Reshaping an antibody against an acyl carrier protein

The target is an acyl carrier protein from an unclassified Micromonospora, a type of protein that holds growing acyl chains during biosynthesis. The site is a mostly helical surface mixing hydrophobic and charged side chains, and the binder is an antibody Fv.

Target sequence: MRMTITEEVQQQIAAVCEVGLEEIDLAARLSDLPHMDSLRFVELVAWARDRWQIDLRWNTLLDVQTGHAFVDLIEAARGRDLPEQRPHPSPDLRPGL

Starting design: VH: QVQLQESGAEVMKPGASVKISCKATGYSLTDVVIEWMKQRPGGGLEYIGEIYQLYPSIYYNEKFKGKATFTADTSSNTAYMQLSSLTSEDSAVYYCARYDRSGSYWGQGTTLTVSS VL: DIELTQSPATLSVTPGDSVSLSCRASQSIRNFLHWYQQKSHEPPRLLIKYVTQSLSGIPSRFSGSGSGTDFTLSINSVETEDFGMYFCGQVYGSTYTFGGGTKLEIK

Predicted structure:
């Protein structure tokens, strides 16, 4: 089963902040989330760079205020005209119906 | 109020190197992204790259790799850009700018003239 | 690299006129476009981030619109202090780029 970028980001924010998934509102300010701080944000960025093999620059990262804005930045980075493909090295697997 | 002060104008010969300074006052250099820009006569702007000292990250525009080198000295709260192997194509005004959530704030510019 | 094409190259206007400055990208940059003002003998000044987000202290007569490839900076009732150069800049690509600029000058 393949999760959306939004779902993966929400799960990772919950993991980084050490709270339940239900406590993460992607529309809320990141600074207002439980336990969120600059170090945890740096860890989130490092995770996203590695997960999707994307170039996230601090110039634009400093403007991210919400989880939705972070997802938007990831989607933009994956849509860029880069020579390599996005970091999904294995074929999609569909769940049985 | 001036928040970034660049070094003064430079006149250089081809083949030389120059180091432009960008001193921050009123805040720590490690709290901001420092961007470097080139503006040639006629007004064209080019992004050279950026340095973020706290989460150490340096990015160079491919066009300027090997030409520009960024460093920073936190003890003097100053960022530097060195330009090597100067040619007449390097004659321009060079800006440093700080970027943070409130906006982008530019130094006054350093005019570089490369002539024989 | 993503090209930004600004038009017109020059706008000659009388104070009180309303004007629109165009910036066109060679590919979609979504909303990752900024507008800058540069007055004679000064560094550029960031006016608007992400198409529509005016910075603190920017007069309300400045507004931005557009998305994708076509963007507009509007100045409602130009004042004498507004004359100068206007640049668009994109932060979508790996290499940030600027338009060639539009000169706003007194008629």
């Amino acid at each position: 089963m393949r999760m959306t970028i939004t779902e993966e980001v929400q799960q990772q924010i919950a993991a980084v902040c050490e709270v339940g998934l239900e406590e993460i509102d992607l529309a809320a300010r990141l600074s207002d989330l439980p336990h969120m701080d600059s170090l945890r944000f740096v860890e989130l960025v490092a995770w996203a760079r590695d997960r999707w093999q994307i170039d996230l620059r601090w110039n634009t990262l400093l403007d991210v205020q919400t989880g939705h804005a972070f997802v938007d930045l990831i989607e933009a980075a994956r849509g860029r005209d880069l020579p390599e493909q996005r970091p999904h090295p294995s074929p999609d697997l569909r769940p049985g119906l | 109020q001036v928040q970034l002060q660049e070094s003064g104008a430079e006149v250089m010969k081809p083949g030389a190197s120059v180091k432009i300074s960008c001193k921050a006052t009123g805040y720590s250099l490690t709290d901001v992204v420092i961007e470097w820009m080139k503006q040639r006569p006629g007004g064209g702007l080019e992004y050279i790259g950026e340095i973020y000292q706290l989460y150490p990250s340096i990015y160079y525009n491919e066009k300027f790799k090997g030409k520009a080198t960024f460093t920073a000295d936190t003890s003097s709260n100053t960022a530097y850009m060195q330009l090597s192997s100067l040619t007449s194509e390097d004659s321009a005004v060079y800006y440093c700018a700080r970027y943070d959530r409130s906006g982008s704030y530019w130094g006054q510019g350093t005019t570089l003239t490369v002539s024989s | 690299d993503i090209e930004l094409t600004q038009s017109p190259a020059t706008l000659s206007v009388t104070p009180g006129d309303s004007v629109s400055l165009s910036c066109r990208a060679s590919q979609s940059i979504r909303n990752f476009l900024h507008w800058y003002q540069q007055k004679s003998h000064e560094p550029p000044r960031l006016l608007i981030k992400y198409v529509t987000q005016s910075l603190s202290g920017i007069p309300s007569r400045f507004s931005g619109s557009g998305s994708g490839t076509d963007f507009t900076l509007s100045i409602n009732s130009v004042e004498t202090e507004d004359f100068g150069m206007y640049f668009c800049g994109q932060v979508y690509g790996s290499t940030y780029t600027f338009g060639g600029g539009t000169k706003l000058e007194i008629k």

All structures and binding effects here come from prediction, not measurement. Binder residues are marked HC (heavy chain) or LC (light chain), and unmarked residues belong to the target. Numbering is sequential along each chain rather than following an antibody scheme. Each trial mutates the best design so far, the incumbent, and is compared with it.

1. How does mutating LC tyrosine 96 to serine alter the interaction? It is predicted to enhance it. In CDR-L3, the tyrosine rests against Arg57 and Asn59, whereas the serine hydrogen bonds to Arg57. HC Glu50 also gains a salt bridge to that arginine, so removing the ring may let it settle among polar partners. LC Ser96 is carried forward.

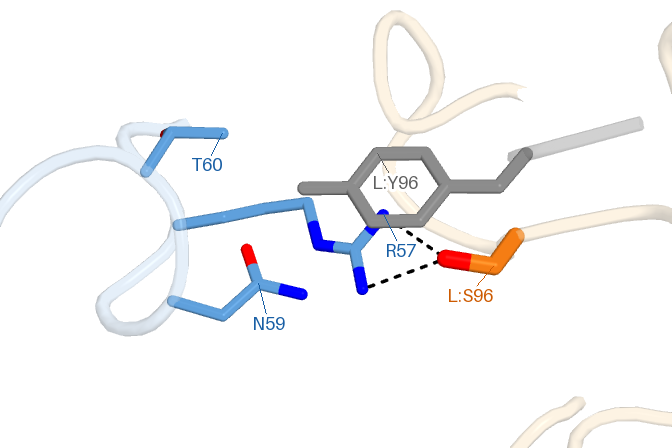
LC tyrosine 96 to serine beside Arg57, Asn59 and Thr60, with the old side chain gray, the new one orange and target residues blue. In every panel, a dashed line is a polar contact in that particular model; the text goes by what most predictions agree on, which may be fewer bonds.

2. True or false: mutating LC glycine 93 to proline changes binding very little? True, in the model. The proline keeps this CDR-L3 position's backbone hydrogen bonding to Arg57 and nestles against Leu56, Leu73, Ala76 and Ala77. However, the pose shifts and hydrogen bonds to Arg80 and Asp55 disappear, perhaps cancelling the gain. The incumbent stays.

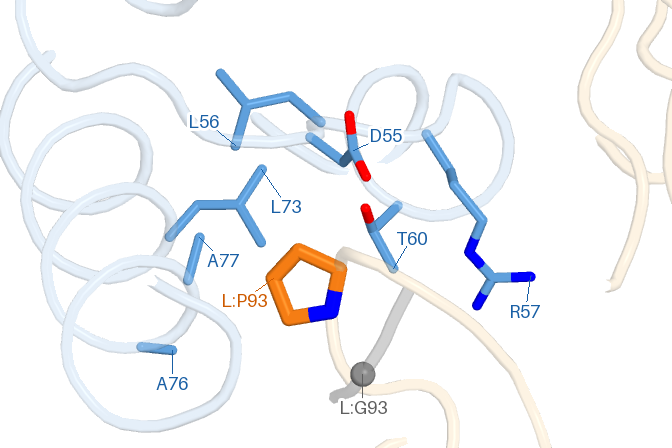
LC glycine 93 to proline near Leu56, Arg57, Leu73 and Ala77, with the old binder overlaid on the new pose.

3. Is binding lower or higher after mutating LC tyrosine 50 to phenylalanine? Lower, by prediction. This CDR-L2 ring still lies against Asp63 and now touches Thr60, but without a hydroxyl it cannot hydrogen bond to the aspartate. Covering a carboxylate while removing its partner is the likely cost, and the tyrosine stays.

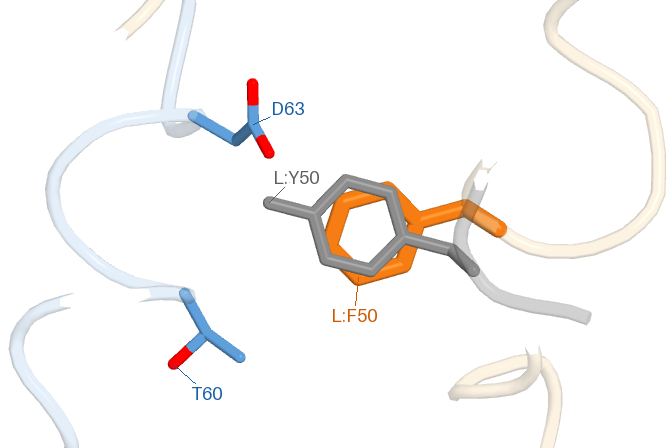
LC tyrosine 50 to phenylalanine beside Thr60 and Asp63.

4. Does mutating LC glutamine 90 to tyrosine make a weaker binder? Yes, it is predicted to be far weaker. The glutamine only grazes Arg57, and the variant yields no reliable docked structure, so contacts cannot explain the drop. A bulky ring at the base of CDR-L3 may disturb the loop's shape. The mutation is dropped.

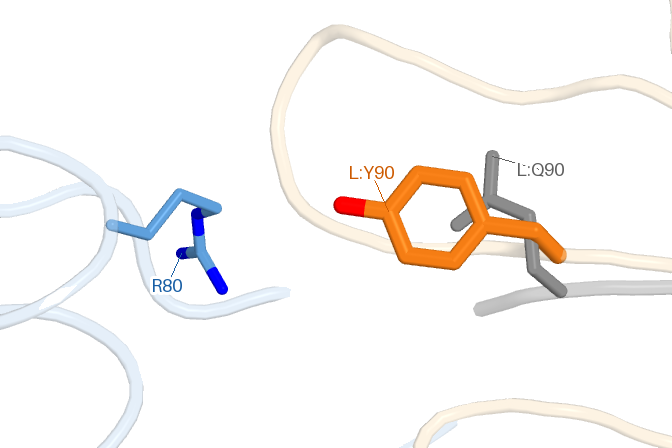
LC glutamine 90 to tyrosine near Arg80, with the variant overlaid on the earlier design's pose.

5. Would mutating HC leucine 29 to isoleucine, HC tyrosine 55 to phenylalanine and LC arginine 30 to tyrosine tighten or loosen the grip? The model says loosen it. HC position 29 has no consistent target contact either way, and HC Phe55 in CDR-H2 keeps the packing on Val42 and Trp58. In CDR-L1, LC Tyr30 only brushes Ala76, where the arginine sits firmly. The loss cannot be assigned to one mutation, and none is kept.

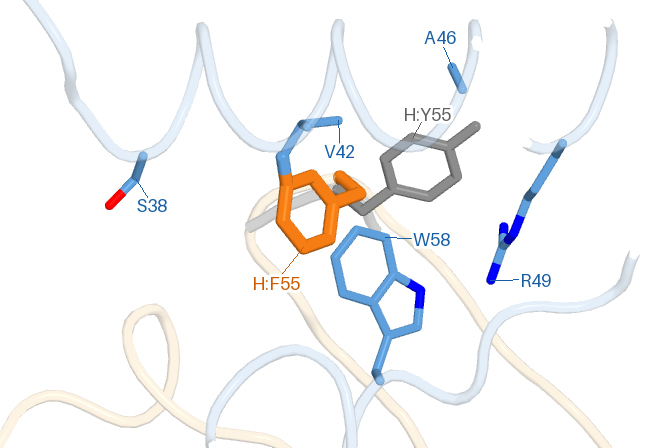
HC tyrosine 55 to phenylalanine near Val42, Arg49 and Trp58.

6. What does mutating LC phenylalanine 32 to tyrosine do to the interaction? It leaves the computed strength about the same. Either ring in CDR-L1 covers Leu73 and Ala76, although the tyrosine loses touch with Thr60. The added hydroxyl finds no hydrogen bond on the target and seems to offer little to this hydrophobic patch. The incumbent stays.

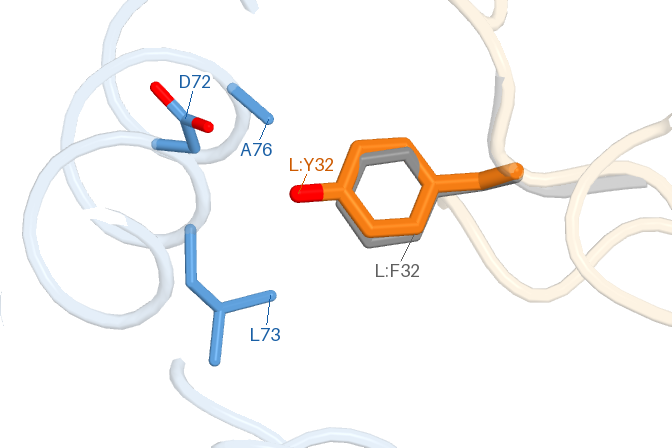
LC phenylalanine 32 to tyrosine beside Asp72, Leu73 and Ala76, with the old binder overlaid on the new pose.

7. True or false: mutating LC tyrosine 92 to glycine barely affects binding? False; predicted binding improves greatly. The tyrosine packs and hydrogen bonds with Arg80, while the glycine hydrogen bonds to Arg57 through its backbone. HC Glu50 gains contacts with Arg57 and the Trp58 backbone, and HC Val33 meets Leu62. Shedding the ring probably lets CDR-L3, and the heavy chain with it, seat better. LC Gly92 joins the incumbent.

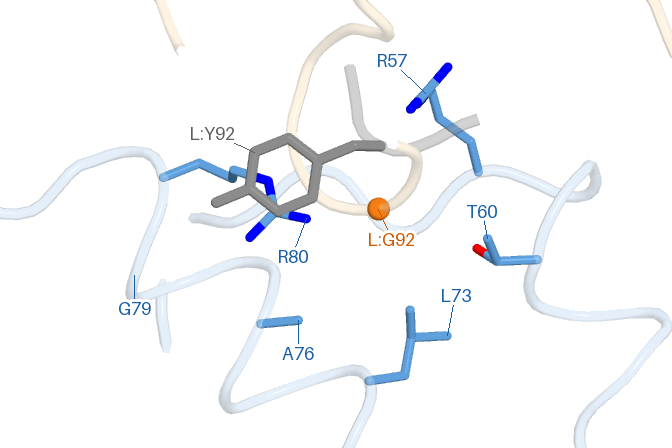
LC tyrosine 92 to glycine near Arg57, Thr60, Leu73 and Arg80.

8. Does binding go down or up after mutating LC isoleucine 29 to leucine, LC phenylalanine 32 to tryptophan and LC tyrosine 50 to leucine? Far down, by prediction. LC Leu29 loses the contact with Arg80, and LC Trp32 trades Asp72 and Ala76 for Thr60 and Asp63. LC Leu50 cannot hydrogen bond to Asp63, echoing trial 3, though any of the three could contribute. All are discarded.

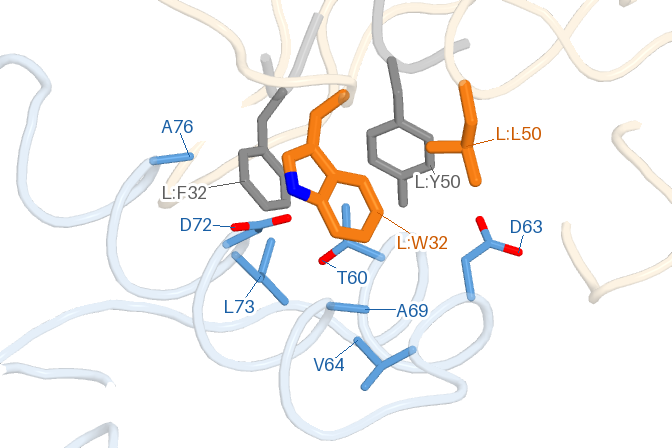
LC phenylalanine 32 to tryptophan and LC tyrosine 50 to leucine near Thr60, Asp63, Leu73 and Ala76.

9. Is the binder weaker after mutating LC glycine 93 to aspartate? Yes, much weaker in the model. The glycine's backbone bond to Arg57 goes, and the aspartate lies against Arg80 without forming a salt bridge. HC Glu50 also lets go of Asn59, and HC Tyr55 of Trp58, apparently outweighing a new salt bridge from HC Glu35 to Arg57. The incumbent stays.

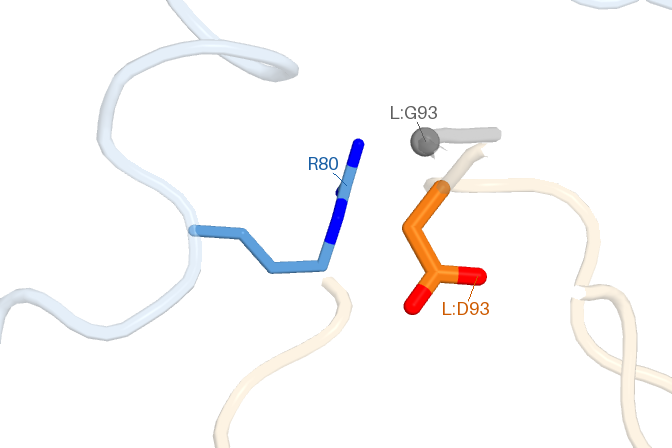
LC glycine 93 to aspartate beside Arg80, with the old binder overlaid on the new pose.

10. Would mutating LC glycine 93 to alanine tighten or loosen the hold? It is expected to loosen it. The methyl group touches Asp55, Leu56 and Ala77, but the backbone bond to Arg57 is again missing. Proline keeps that bond and breaks even, albeit on an earlier incumbent, so backbone placement may matter more here than size. The mutation is dropped.

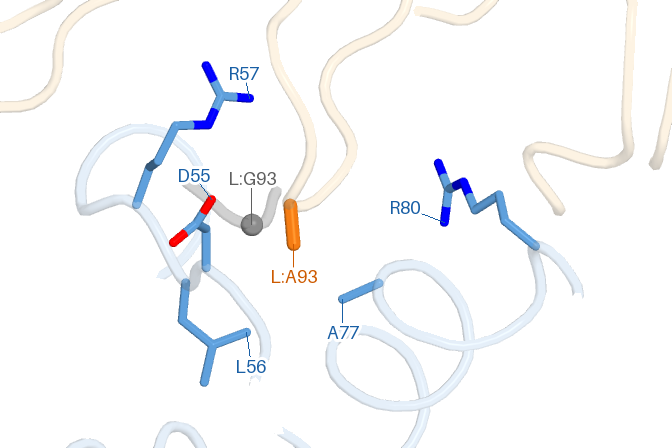
LC glycine 93 to alanine near Asp55, Leu56, Arg57 and Ala77.

11. How does mutating HC tyrosine 59 to isoleucine affect the interaction? It is predicted to diminish it. The CDR-H2 tyrosine spans Asp55 and Arg57, whereas the shorter isoleucine reaches only Arg57. In this pose, the reduced coverage plausibly explains the loss. The incumbent stays.

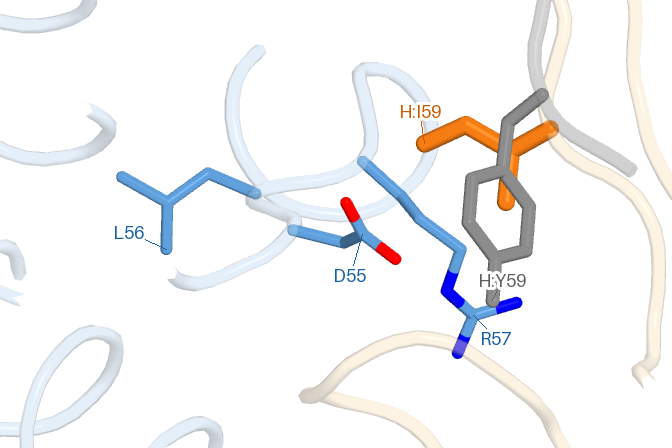
HC tyrosine 59 to isoleucine beside Asp55, Leu56 and Arg57.

12. True or false: mutating HC tyrosine 55 to phenylalanine, LC glycine 92 to tyrosine and LC serine 96 to methionine makes little difference? False; modelled binding deteriorates sharply. HC Phe55 keeps Val42 but loses Trp58. LC Tyr92 leans on Ala76, LC Met96 hardly reaches Arg57, and hydrogen bonds to that arginine vanish from both positions and from HC Tyr47. Renewed bulk in CDR-L3 is the likely cause, given trials 1 and 7. None is kept.

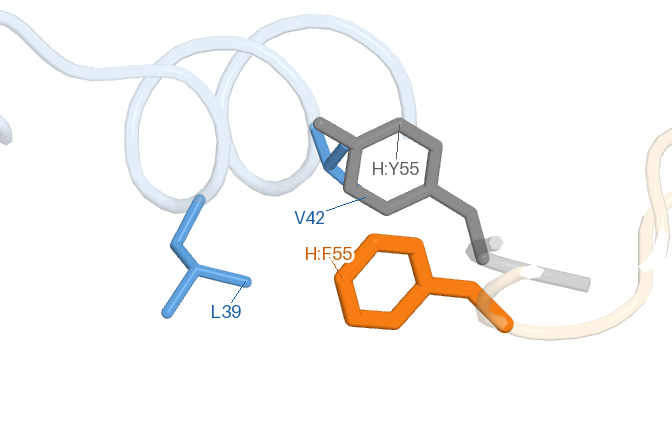
HC tyrosine 55 to phenylalanine near Leu39 and Val42, with the old binder overlaid on the new pose.

13. Is binding lower or higher after mutating only HC tyrosine 55 to phenylalanine? Neither; the prediction is essentially the same. The ring still sits on Val42 and Trp58 and adds a touch on Leu97, while LC Gly92 loses its bond to Arg57. The hydroxyl appears dispensable, which points to the other mutations in trials 5 and 12. The incumbent stays.

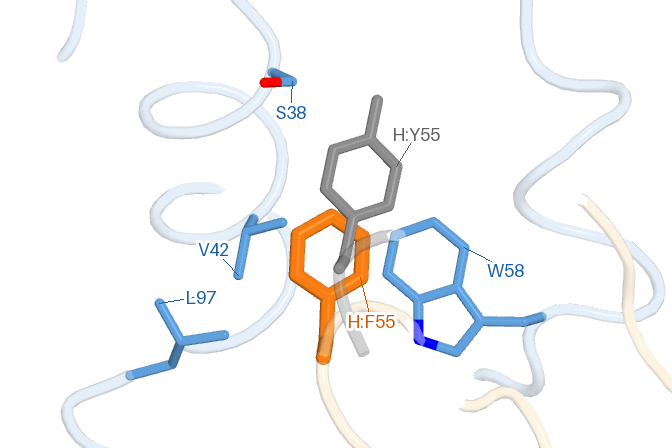
HC tyrosine 55 to phenylalanine beside Ser38, Val42, Trp58 and Leu97.

14. Does mutating HC tyrosine 99 to arginine, HC aspartate 100 to arginine and LC serine 94 to alanine weaken the binder? Yes, the computed loss is large. In CDR-H3, HC Arg99 forms a salt bridge with Asp63, replacing the tyrosine's hydrogen bond there and its packing on Asn59, while HC position 100 stays peripheral. LC Ala94 leaves Asp55 for backbone bonds to Glu84 and Arg86. The pose shifts, costing HC Glu50 contacts from Arg57 to Asn59. No single culprit is isolated, and all three are dropped.

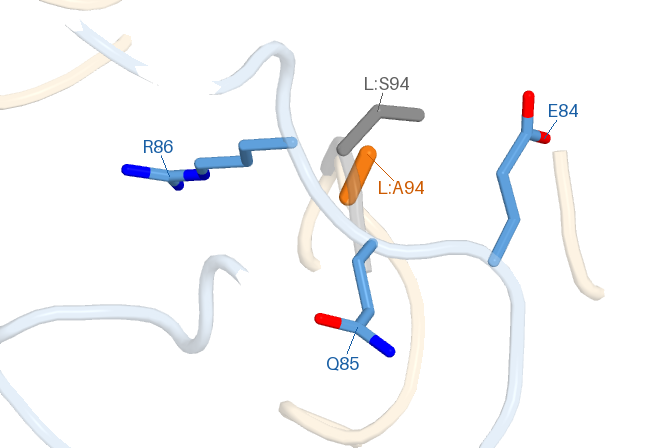
LC serine 94 to alanine near Glu84, Gln85 and Arg86, with the old binder overlaid on the new pose.

15. Would mutating LC threonine 95 to histidine tighten or loosen the grip? Loosen it considerably, the model suggests. The threonine's backbone hydrogen bonds to Arg57, but the histidine scarcely meets it. The larger side chain may pull this stretch of CDR-L3 out of position. The threonine stays.

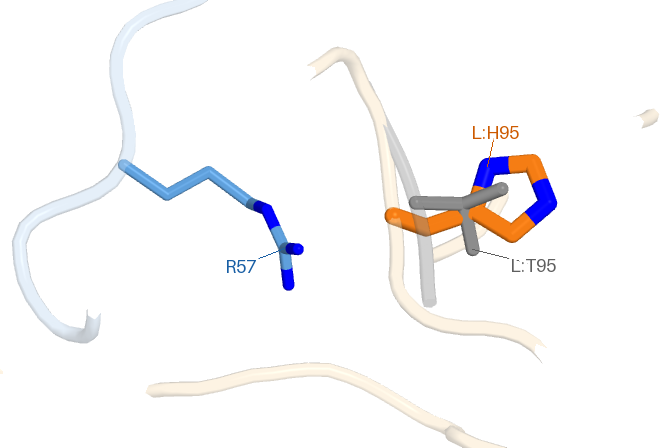
LC threonine 95 to histidine beside Arg57, with the old binder overlaid on the new pose.

16. How does mutating HC glutamate 35 to asparagine change the interaction? It is predicted to diminish it greatly. Both residues hydrogen bond to Asn59 from CDR-H1, so that contact does not explain it. Elsewhere, HC Val33 loses Leu62, HC Glu50 loses packing on Asn59, and HC Tyr99 loses its bond to Asp63. The glutamate's length or charge may hold this region together, and it stays.

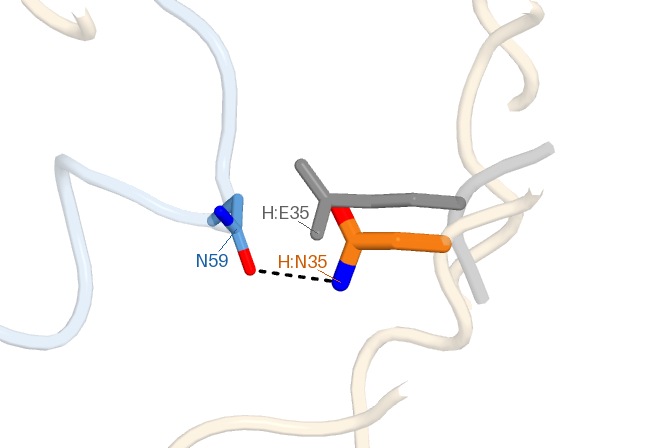
HC glutamate 35 to asparagine beside Asn59.

17. True or false: mutating HC tyrosine 59 to isoleucine, LC arginine 30 to tyrosine and LC glycine 93 to aspartate changes binding very little? False; predicted binding improves. The pose shifts, and LC Asp93 gives up its backbone bond to Arg57 but now forms a salt bridge with Arg80 and packs against Leu56 and Ala77. LC Tyr30 replaces salt bridges to Asp72 and Glu75 with packing across both and a hydrogen bond to Glu75. HC Ile59 touches Asp55 alone, and HC Glu35 pairs with Arg57. Each mutation has featured in a losing trial, so the gain probably depends on the combination and its new pose. All three are carried forward.

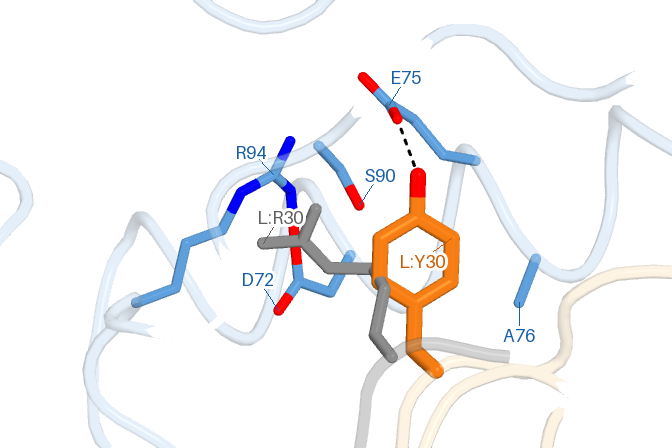
LC arginine 30 to tyrosine near Asp72, Glu75 and Ala76.

18. Is binding lower or higher after mutating LC tyrosine 30 to arginine, LC aspartate 93 to glycine and LC serine 96 to tryptophan? Much lower, by prediction. LC Arg30 makes salt bridges with Asp72, Glu75 and Glu84, but LC Gly93 loses the one to Arg80, and LC Trp96 touches Arg57 without hydrogen bonding. The pose shifts and LC Gly92 loses its bonds to Arg57 and Thr60. Crowding by the tryptophan would fit trial 1, though it is not isolated. The incumbent stays.

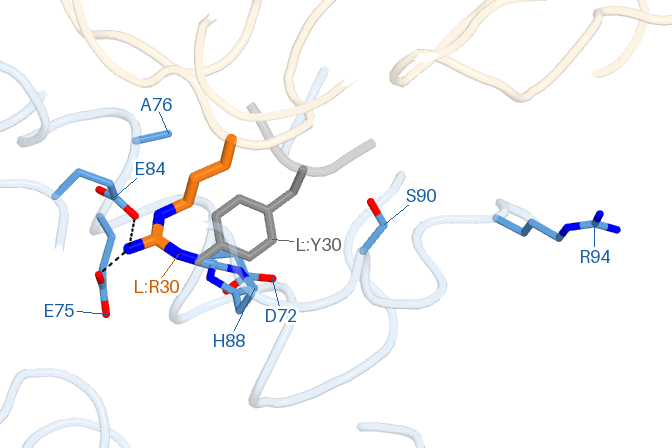
LC tyrosine 30 to arginine near Asp72, Glu75, Ala76 and Glu84.

The best design overall comes from trial 17 and carries HC Ile59 with LC Tyr30, Gly92, Asp93 and Ser96. It is predicted to bind far better than the start, with a confidently modelled interface.

Final design: VH: QVQLQESGAEVMKPGASVKISCKATGYSLTDVVIEWMKQRPGGGLEYIGEIYQLYPSIIYNEKFKGKATFTADTSSNTAYMQLSSLTSEDSAVYYCARYDRSGSYWGQGTTLTVSS VL: DIELTQSPATLSVTPGDSVSLSCRASQSIYNFLHWYQQKSHEPPRLLIKYVTQSLSGIPSRFSGSGSGTDFTLSINSVETEDFGMYFCGQVGDSTSTFGGGTKLEIK

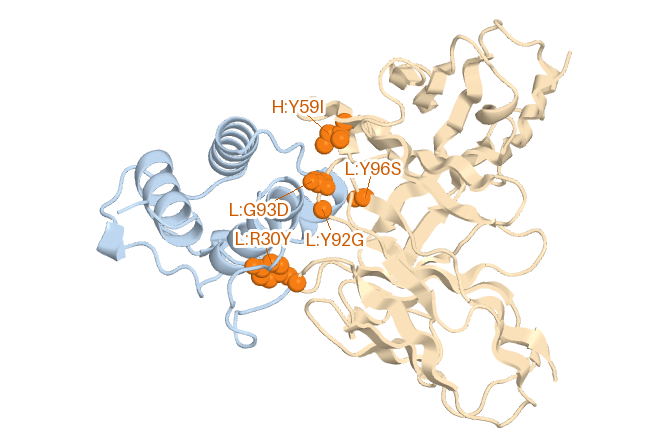
The whole final complex, with the target pale blue, the binder pale orange and side chains that differ from the start shown as orange spheres.

What does this target want? Above all, the predictions favor room and polar partners for Arg57. That means glycine at LC 92, serine at LC 96 and threonine at LC 95, along with HC Tyr47 and the acidic HC Glu35 and HC Glu50, which also hydrogen bond to Asn59.

Around that center, they favor aromatic rings on hydrophobic patches: tyrosine or phenylalanine at HC 55 for Val42 and Trp58, and either at LC 32 for Leu73 and Ala76. Asp63 is best served by the hydroxyl of LC Tyr50, with LC Lys49 supplying a salt bridge. LC Asp93 opposite Arg80 is favored only in company with LC Tyr30 and HC Ile59.

The predictions argue against bulky replacements at LC 90, 92, 95 and 96, removing the LC Tyr50 hydroxyl, and swapping HC Glu35 for asparagine. They also warn against adding salt bridges at the edge of the site when the hydrogen bonds around Arg57 are the price.